How can a small protein cover an extended, largely nonpolar surface while also satisfying the polar and charged groups scattered along it? The helices of a DUF2059 domain-containing protein from Chlamydiota pose this problem, presenting aromatic and aliphatic side chains alongside lysines and glutamates. The binder here is a 69-residue minibinder that meets this target with two helices.

Target sequence: MSNLTKKKDIIELIRWCVLTPEALDQVLYGYVIAALGDRKDNPKLIIDIVKKKVTEDSFIEQFVPAFDAKCTHEEIKYLLDFYKSDVMKKFMAGKNISTPIFEAFNTIIKEVLETSK

Starting binder sequence: MKKTRIELLFEIRDKMIEGIEKEVDEEVEKARKTGDPKETAEVLAFGLIMKDIVLQVIGKNVAEEAENQ

This is the structural model for those sequences.
């Protein structure tokens, strides 16, 4: 009973913070393009298939042990409430808030690429 | 033989994630000494947000490298 409720909350947390549509699109697009190489004519189809599979409970359950080992159930509940909060919804919807951080990371990454020849 | 730029991007991704996880582990250890699970959850949330940003920026750069062949 108790372990099943923690596991259920962890699965919901993963769906809210790790598997958001925007995060999946960015991660999968780069990975799929790199894996396809010169066969780039169907990346959207592959992305849609993978997105469907990674949202299945059987796939998500593989990541539950890591959260279970690192977090108490009470911590998971606070995290879930935070990600469902209006503050987090504004943060995720307002690219103007996150964009400077994104651009700062992007600048550093491009600089490292240029100096690592 | 030198690494491709895409291989380098994956290494940068892994190193940035590792650094974030190390920092989070250290801050979680401190936060748990307070006895307030809210403080620990805030550190965990910061770590998850930072990792999400890293994954998105790296993914964008990988796509650009693959398309600008």

Every structure and binding outcome below is a computed estimate, presumably reasonable but not measured. Each trial modifies the running best, initially the starting binder, and its replacements carry forward only if predicted binding improves.

## Trial 1: V54A

Binder Val54, in helix 2, rests against target Phe105. Predicted binding by the V54A variant resembles that of the running best, so valine stays. Alanine still reaches the ring, which suggests that valine's extra methyl groups add little here.

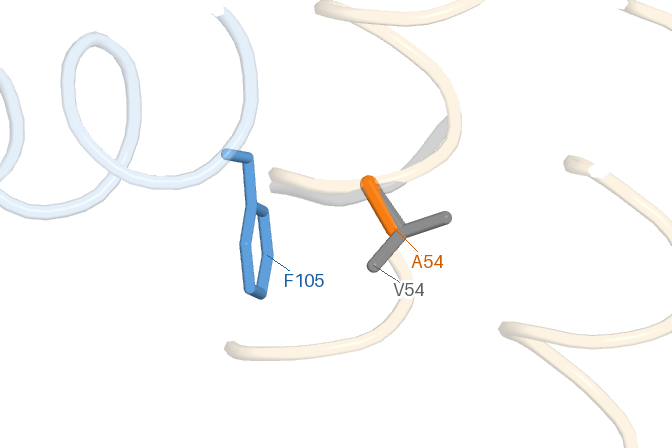
V54A beside target Phe105, with the old side chain gray, the new one orange and the target blue. Throughout, dashed lines are the polar contacts of just the one model drawn; some don't hold up in repeat predictions, and the text doesn't count them.

## Trial 2: I12L

In helix 1, binder Ile12 touches target Val112. Against the running best, I12L likely ties on predicted binding and is set aside. Leucine reaches target Ile109 as well, but binder Leu8 loses target Leu113, so gain and loss may cancel.

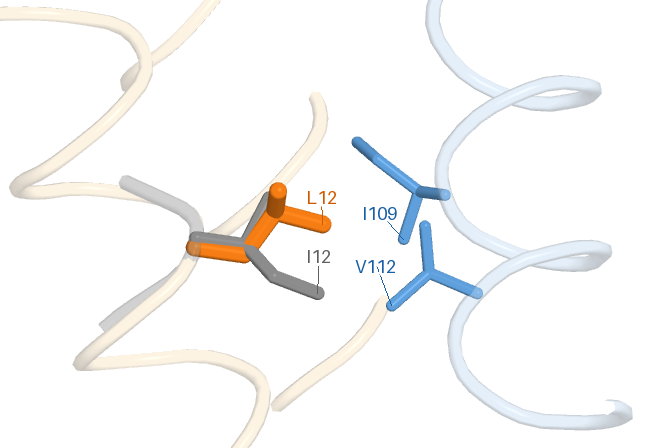
I12L with target Ile109 and Val112.

## Trial 3: D25W+R32E

Binder Asp25 forms a salt bridge with target Lys70. Binder Arg32, also in helix 1, hydrogen bonds to that lysine's backbone and pairs with target Glu75. I'd call D25W+R32E a predicted loser for binding the target. The variant cannot be placed reliably, so its contacts are unknown. Removing both ion pairs and putting an acid near Glu75 is a plausible cause, though neither replacement is tested alone.

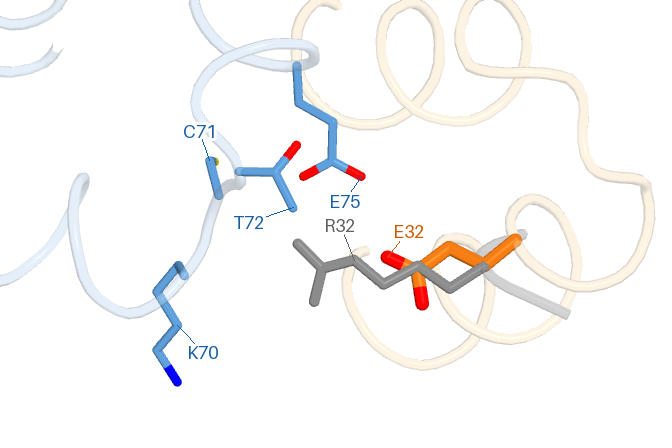
R32E with target Lys70, Cys71, Thr72 and Glu75.

## Trial 4: E67V

Near the end of helix 2, binder Glu67 hydrogen bonds to target Tyr29. Binding by the E67V variant is expected to match that of the running best. Valine only grazes the tyrosine. The lost bond is probably worth little, as is common where water competes for polar groups.

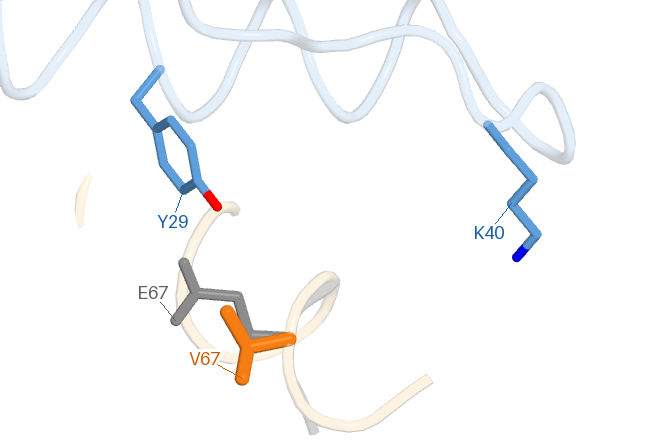
E67V with target Tyr29 and Lys40.

## Trial 5: V62L

Binder Val62, in helix 2, lies over target Gly30. Against the running best, V62L likely wins on predicted binding, and it is kept. Leucine covers target Gly30, Tyr31 and Ala34, while binder Ile53 gains target Ser98. Glycine and alanine leave a shallow hollow on a helix, which the longer side chain appears to fill more completely.

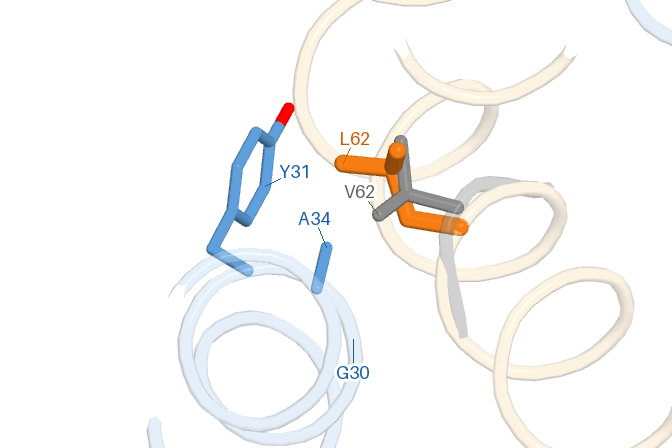
V62L with target Gly30, Tyr31 and Ala34.

## Trial 6: E42L+G59A

In binder helix 2, Glu42 has no consistent target partner, and Gly59 only brushes target Val27, Gly30 and Tyr31. I'd call E42L+G59A a winner for modelled binding, and both replacements carry forward. Ala59 sets its methyl group against Val27 and Tyr31, whereas Leu42 still lacks a partner. The added packing may explain the gain, but both replacements could also favor the helix, so the credit cannot be divided.

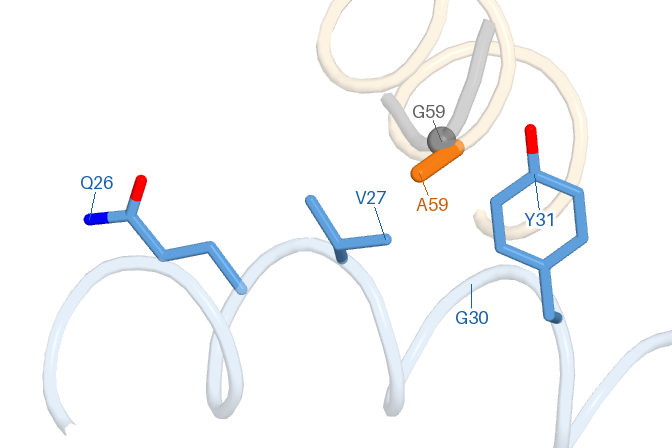
G59A with target Gln26, Val27, Gly30 and Tyr31.

## Trial 7: R32E+I49Y+A59Q+N61E

Binder Arg32 engages target Lys70 and Glu75, and binder Ile49 sits among target Phe82, Met88 and Phe91. Binder Ala59 meets target Val27 and Tyr31, and binder Asn61 hydrogen bonds to target Asn106 and Lys110.

Predicted binding by the R32E+I49Y+A59Q+N61E variant trails far behind that of the running best. No trustworthy arrangement of the complex emerges. The charge reversal shared with trial 3 is suspect, and glutamine may crowd position 59, but no single replacement can be blamed.

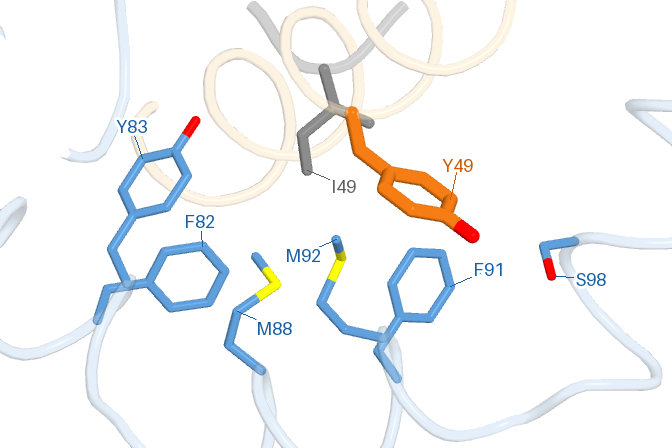
I49Y amid target residues including Phe82, Met88, Phe91 and Ser98.

## Trial 8: M50L+V57A

Midway along helix 2, binder Met50 touches target Ile101, and binder Val57 contacts target Phe102, Phe105, Asn106 and Ile109. Against the running best, M50L+V57A likely ties on computed binding and is not retained. Leu50 shifts to Phe105, and Ala57 keeps only Phe102. Valine's broader contact seems dispensable, unless the leucine compensates.

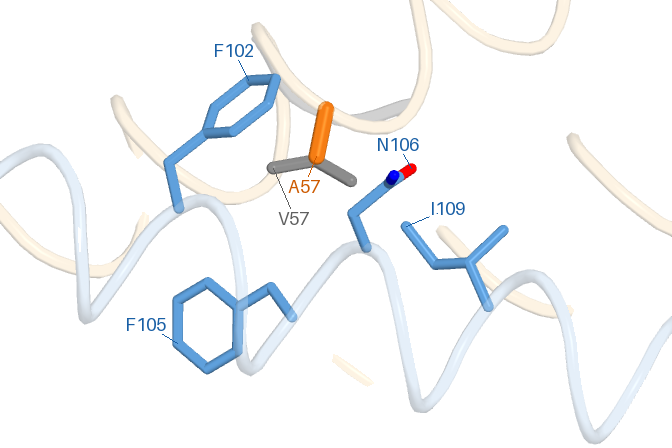
V57A with target Phe102, Phe105, Asn106 and Ile109.

## Trial 9: T40A+I49Y

Binder Thr40, early in helix 2, lies against target Glu75, and binder Ile49 against target Phe82, Met88 and Phe91. I'd call T40A+I49Y a predicted winner for binding, and the pair is adopted.

Ala40 still meets Glu75. Tyr49 contacts target Phe91, Met92 and Ser98 and hydrogen bonds to the Ser98 backbone. Binder Lys2, Ala41 and Leu42 also gain target Lys117, Glu75 and Phe82, respectively. A ring tipped with a hydroxyl plausibly suits a nonpolar pocket with an available backbone group, although T40A may contribute. The loss in trial 7 therefore probably depends on the other replacements made there.

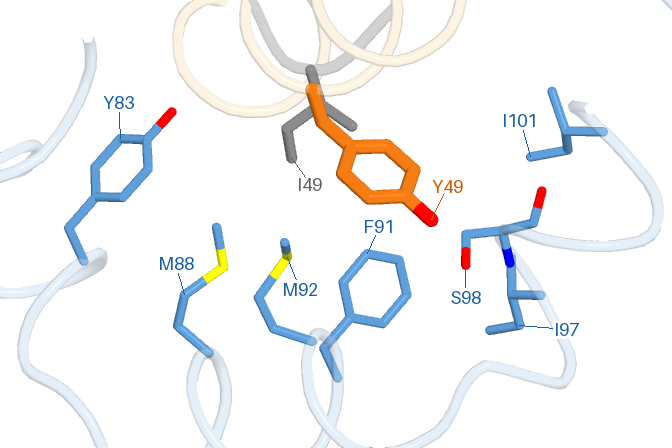
I49Y amid target residues including Phe91, Met92, Ile97 and Ser98.

## Trial 10: M16F+L44R+D52N+L55N

Binder Met16, in helix 1, touches target Phe105 and Ile109. In helix 2, binder Leu44 meets target Cys71, Glu75 and Leu79, binder Asp52 skims target Ala23, and binder Leu55 skims target Val27 and Tyr31. Predicted binding by the M16F+L44R+D52N+L55N variant surpasses that of the running best, so all four are kept.

Phe16 extends its patch to target Ile108. Arg44 retains Cys71 and Leu79 and hydrogen bonds to the backbone of target Lys70, despite approaching its positive charge. Asn55 hydrogen bonds to Tyr31, while Asn52 remains marginal. Broader aromatic packing and the new hydrogen bonds could each contribute.

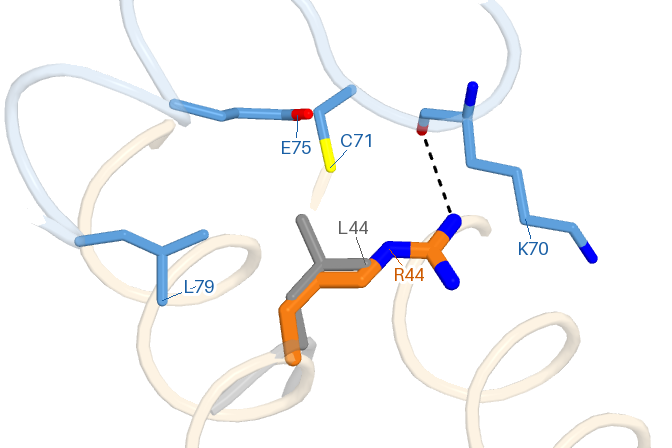
L44R with target Lys70, Cys71, Glu75 and Leu79.

## Trial 11: Y49I+N52R

Binder Tyr49 occupies the pocket at target Phe91, Met92 and Ser98, and binder Asn52 lightly touches target Ala23 and Gln26. Against the running best, Y49I+N52R likely ties on predicted binding, so neither is kept. Ile49 meets target Met88 and Phe91 but loses the backbone bond. Arg52 lies along Ala23 and Met92 and hydrogen bonds to Gln26, perhaps making up for the missing tyrosine.

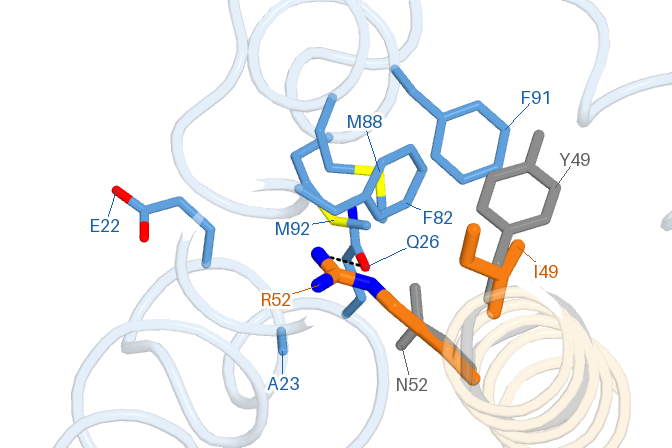
Y49I+N52R with target residues including Ala23, Gln26, Phe91 and Met92.

## Trial 12: I6L+I12H+R13H+V57I

In binder helix 1, Ile6 grazes target Ala34, Ile12 rests on target Val112, and Arg13 grazes target Tyr31. Binder Val57 faces the patch around target Phe105. I'd call I6L+I12H+R13H+V57I a heavy loser for predicted binding.

Leu6 has no steady partner, the histidines keep similar contacts, and Ile57 loses target Ile109. Binder Leu8, Asn55 and Gln56 also lose their links to target Leu113, Tyr31 and Phe102, respectively. Extra bulk at 57 or a polar ring at 12 may disturb the overall fit.

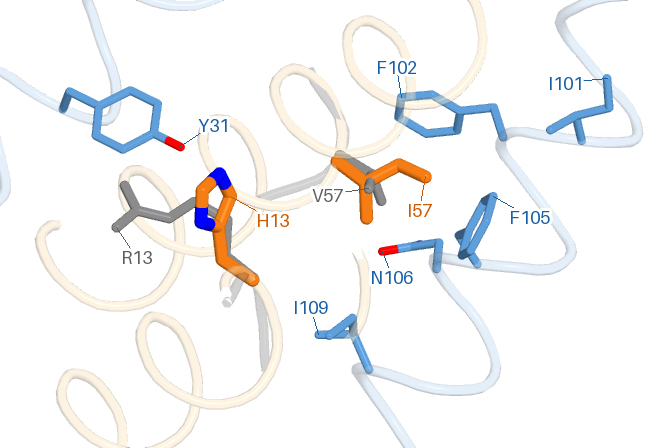
V57I+R13H with target residues including Tyr31, Phe102, Phe105 and Ile109.

## Trial 13: Y49L+I58L

Binder Tyr49 hydrogen bonds to target Ser98 in its pocket, and binder Ile58, in helix 2, touches target Ile109. Modelled binding by the Y49L+I58L variant trails that of the running best. Leu49 contacts target Met88 and Phe91 without the hydrogen bond, and Leu58 trades Ile109 for target Tyr31. Either change could be costly, and here there is no binder Arg52 to offer compensation.

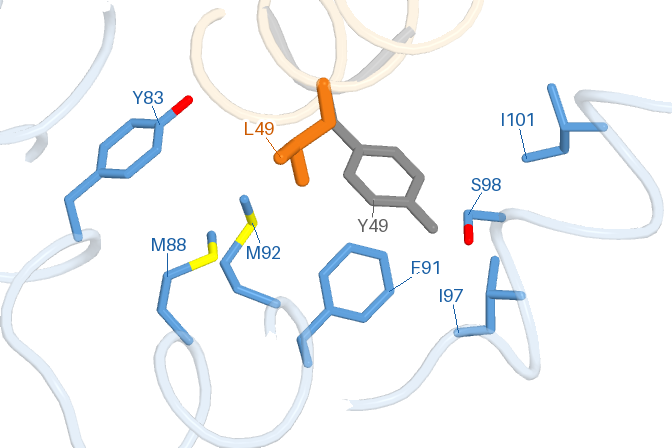
Y49L amid target residues including Met88, Phe91, Met92 and Ser98.

## Trial 14: V54A+V57A

Binder Val54 touches target Phe105, which binder Val57 also contacts along with target Phe102, Asn106 and Ile109. Against the running best, V54A+V57A likely wins on predicted binding, and both alanines carry forward.

Ala54 keeps Phe105 and Ala57 only Phe102, but in helix 1 binder Arg13 now settles against target Tyr31 and binder Ile20 against Phe105. Smaller side chains may let both helices seat more closely. Each replacement appeared in an earlier tie, so the benefit may require the pair or the changes adopted since.

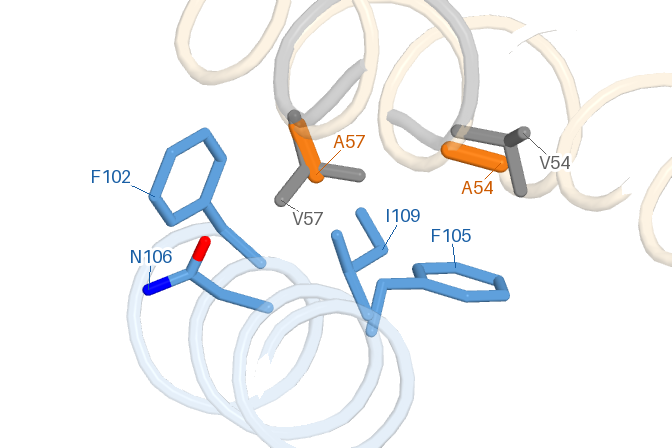
V54A+V57A with target Phe102, Phe105, Asn106 and Ile109.

## Trial 15: I12T+A63G

Binder Ile12 now contacts target Ile109 and Val112, and binder Ala63, late in helix 2, meets target Tyr29. I'd call I12T+A63G neutral for predicted binding, and it is set aside. Both new residues make only glancing contact, and binder Leu8 loses target Leu113. The contacts do not explain why this thinner packing is tolerated.

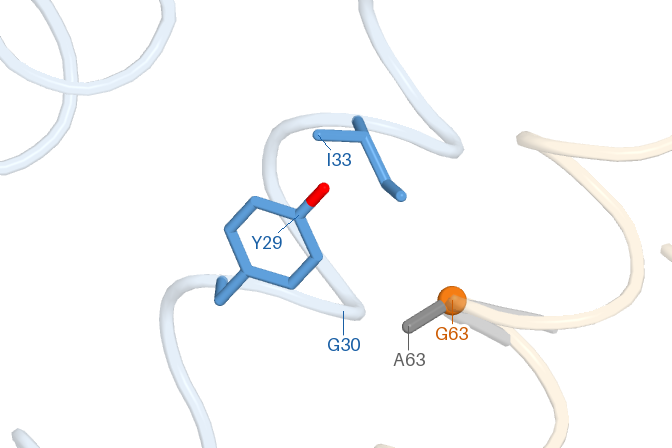
A63G with target Tyr29, Gly30 and Ile33.

## Trial 16: F16M+Y49I+N61L+L62A

Binder Phe16 covers target Phe105, Ile108 and Ile109, and binder Leu62 covers target Gly30, Tyr31 and Ala34. Binder Tyr49 hydrogen bonds to target Ser98, and binder Asn61 to target Asn106 and Lys110. Binding by the F16M+Y49I+N61L+L62A variant is predicted to fall far below that of the running best.

Met16 misses Ile108, Ala62 scarcely reaches Gly30, and Ile49 and Leu61 cannot make the side-chain hydrogen bonds. Binder Glu64 also loses its salt bridge to Lys110. These losses probably accumulate.

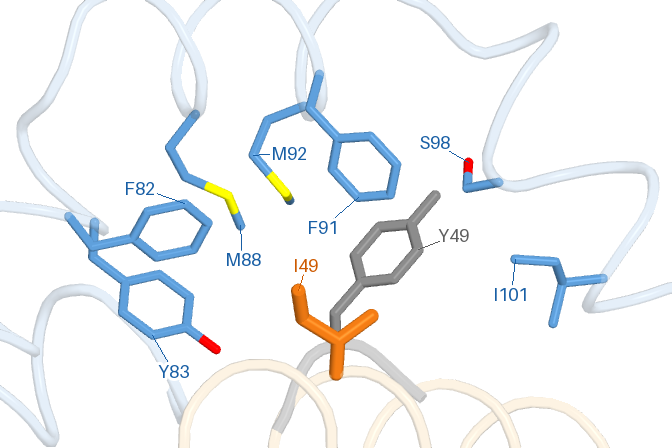
Y49I amid target residues including Met88, Phe91, Met92 and Ser98.

## Trial 17: P37W+R44T

At the start of helix 2, binder Pro37 touches target Glu74 and Tyr78. Binder Arg44 lies along target Cys71 and Leu79 and bonds to the target's Lys70 backbone. Against the running best, P37W+R44T likely loses on predicted binding. Trp37 adds target Glu75, but Thr44 loses the hydrogen bond and hardly reaches Cys71 or Leu79. Neighboring contacts also shift, and the shorter side chain may cost more than the tryptophan supplies.

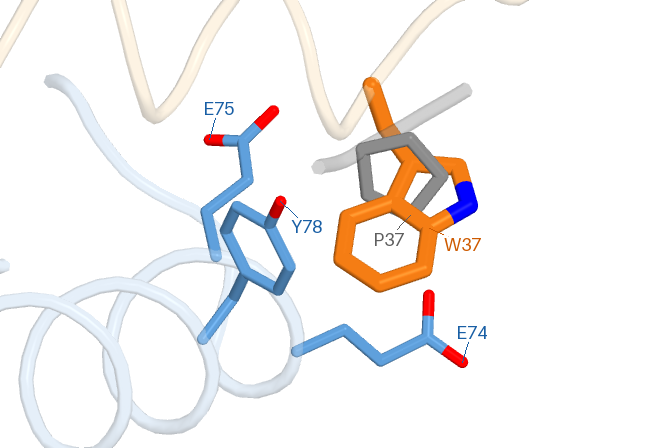
P37W with target Glu74, Glu75 and Tyr78.

The overall best is the design from trial 14, predicted to bind far better than the starting binder. It carries M16F+T40A+E42L+L44R+I49Y+D52N+V54A+L55N+V57A+G59A+V62L.

Final binder sequence: MKKTRIELLFEIRDKFIEGIEKEVDEEVEKARKTGDPKEAALVRAFGLYMKNIANQAIAKNLAEEAENQ

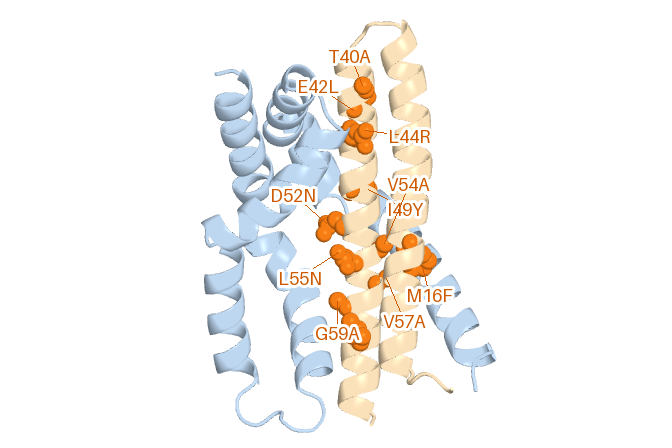
The final complex, with the target pale blue, the binder pale orange and side chains that differ from the start as orange spheres.

The predictions favor a binder whose side-chain sizes follow the target's contours. The clearest case, isolated by a single replacement, is leucine at binder position 62 over target Gly30, Tyr31 and Ala34. Grouped replacements support phenylalanine at 16 against target Phe105, Ile108 and Ile109, and tyrosine at 49, reaching past target Phe91 and Met92 to the Ser98 backbone. Isoleucine at 49 does about as well when accompanied by arginine at 52. Where the chains approach closely, the predictions favor alanine, at binder position 59 and at 54 and 57 together.

Around this core, the favored design pairs binder Asp25, Arg32 and Glu64 with target Lys70, Glu75 and Lys110, and makes hydrogen bonds through binder Arg44, Asn55 and Asn61. Binder positions 63 and 67 appear more forgiving. The combinations to avoid, on these predictions, are those that reverse the charge at 32, add bulk at 57 alongside histidines in helix 1, or give up packing and hydrogen bonds at 44, 49, 61 and 62 without adequate compensation.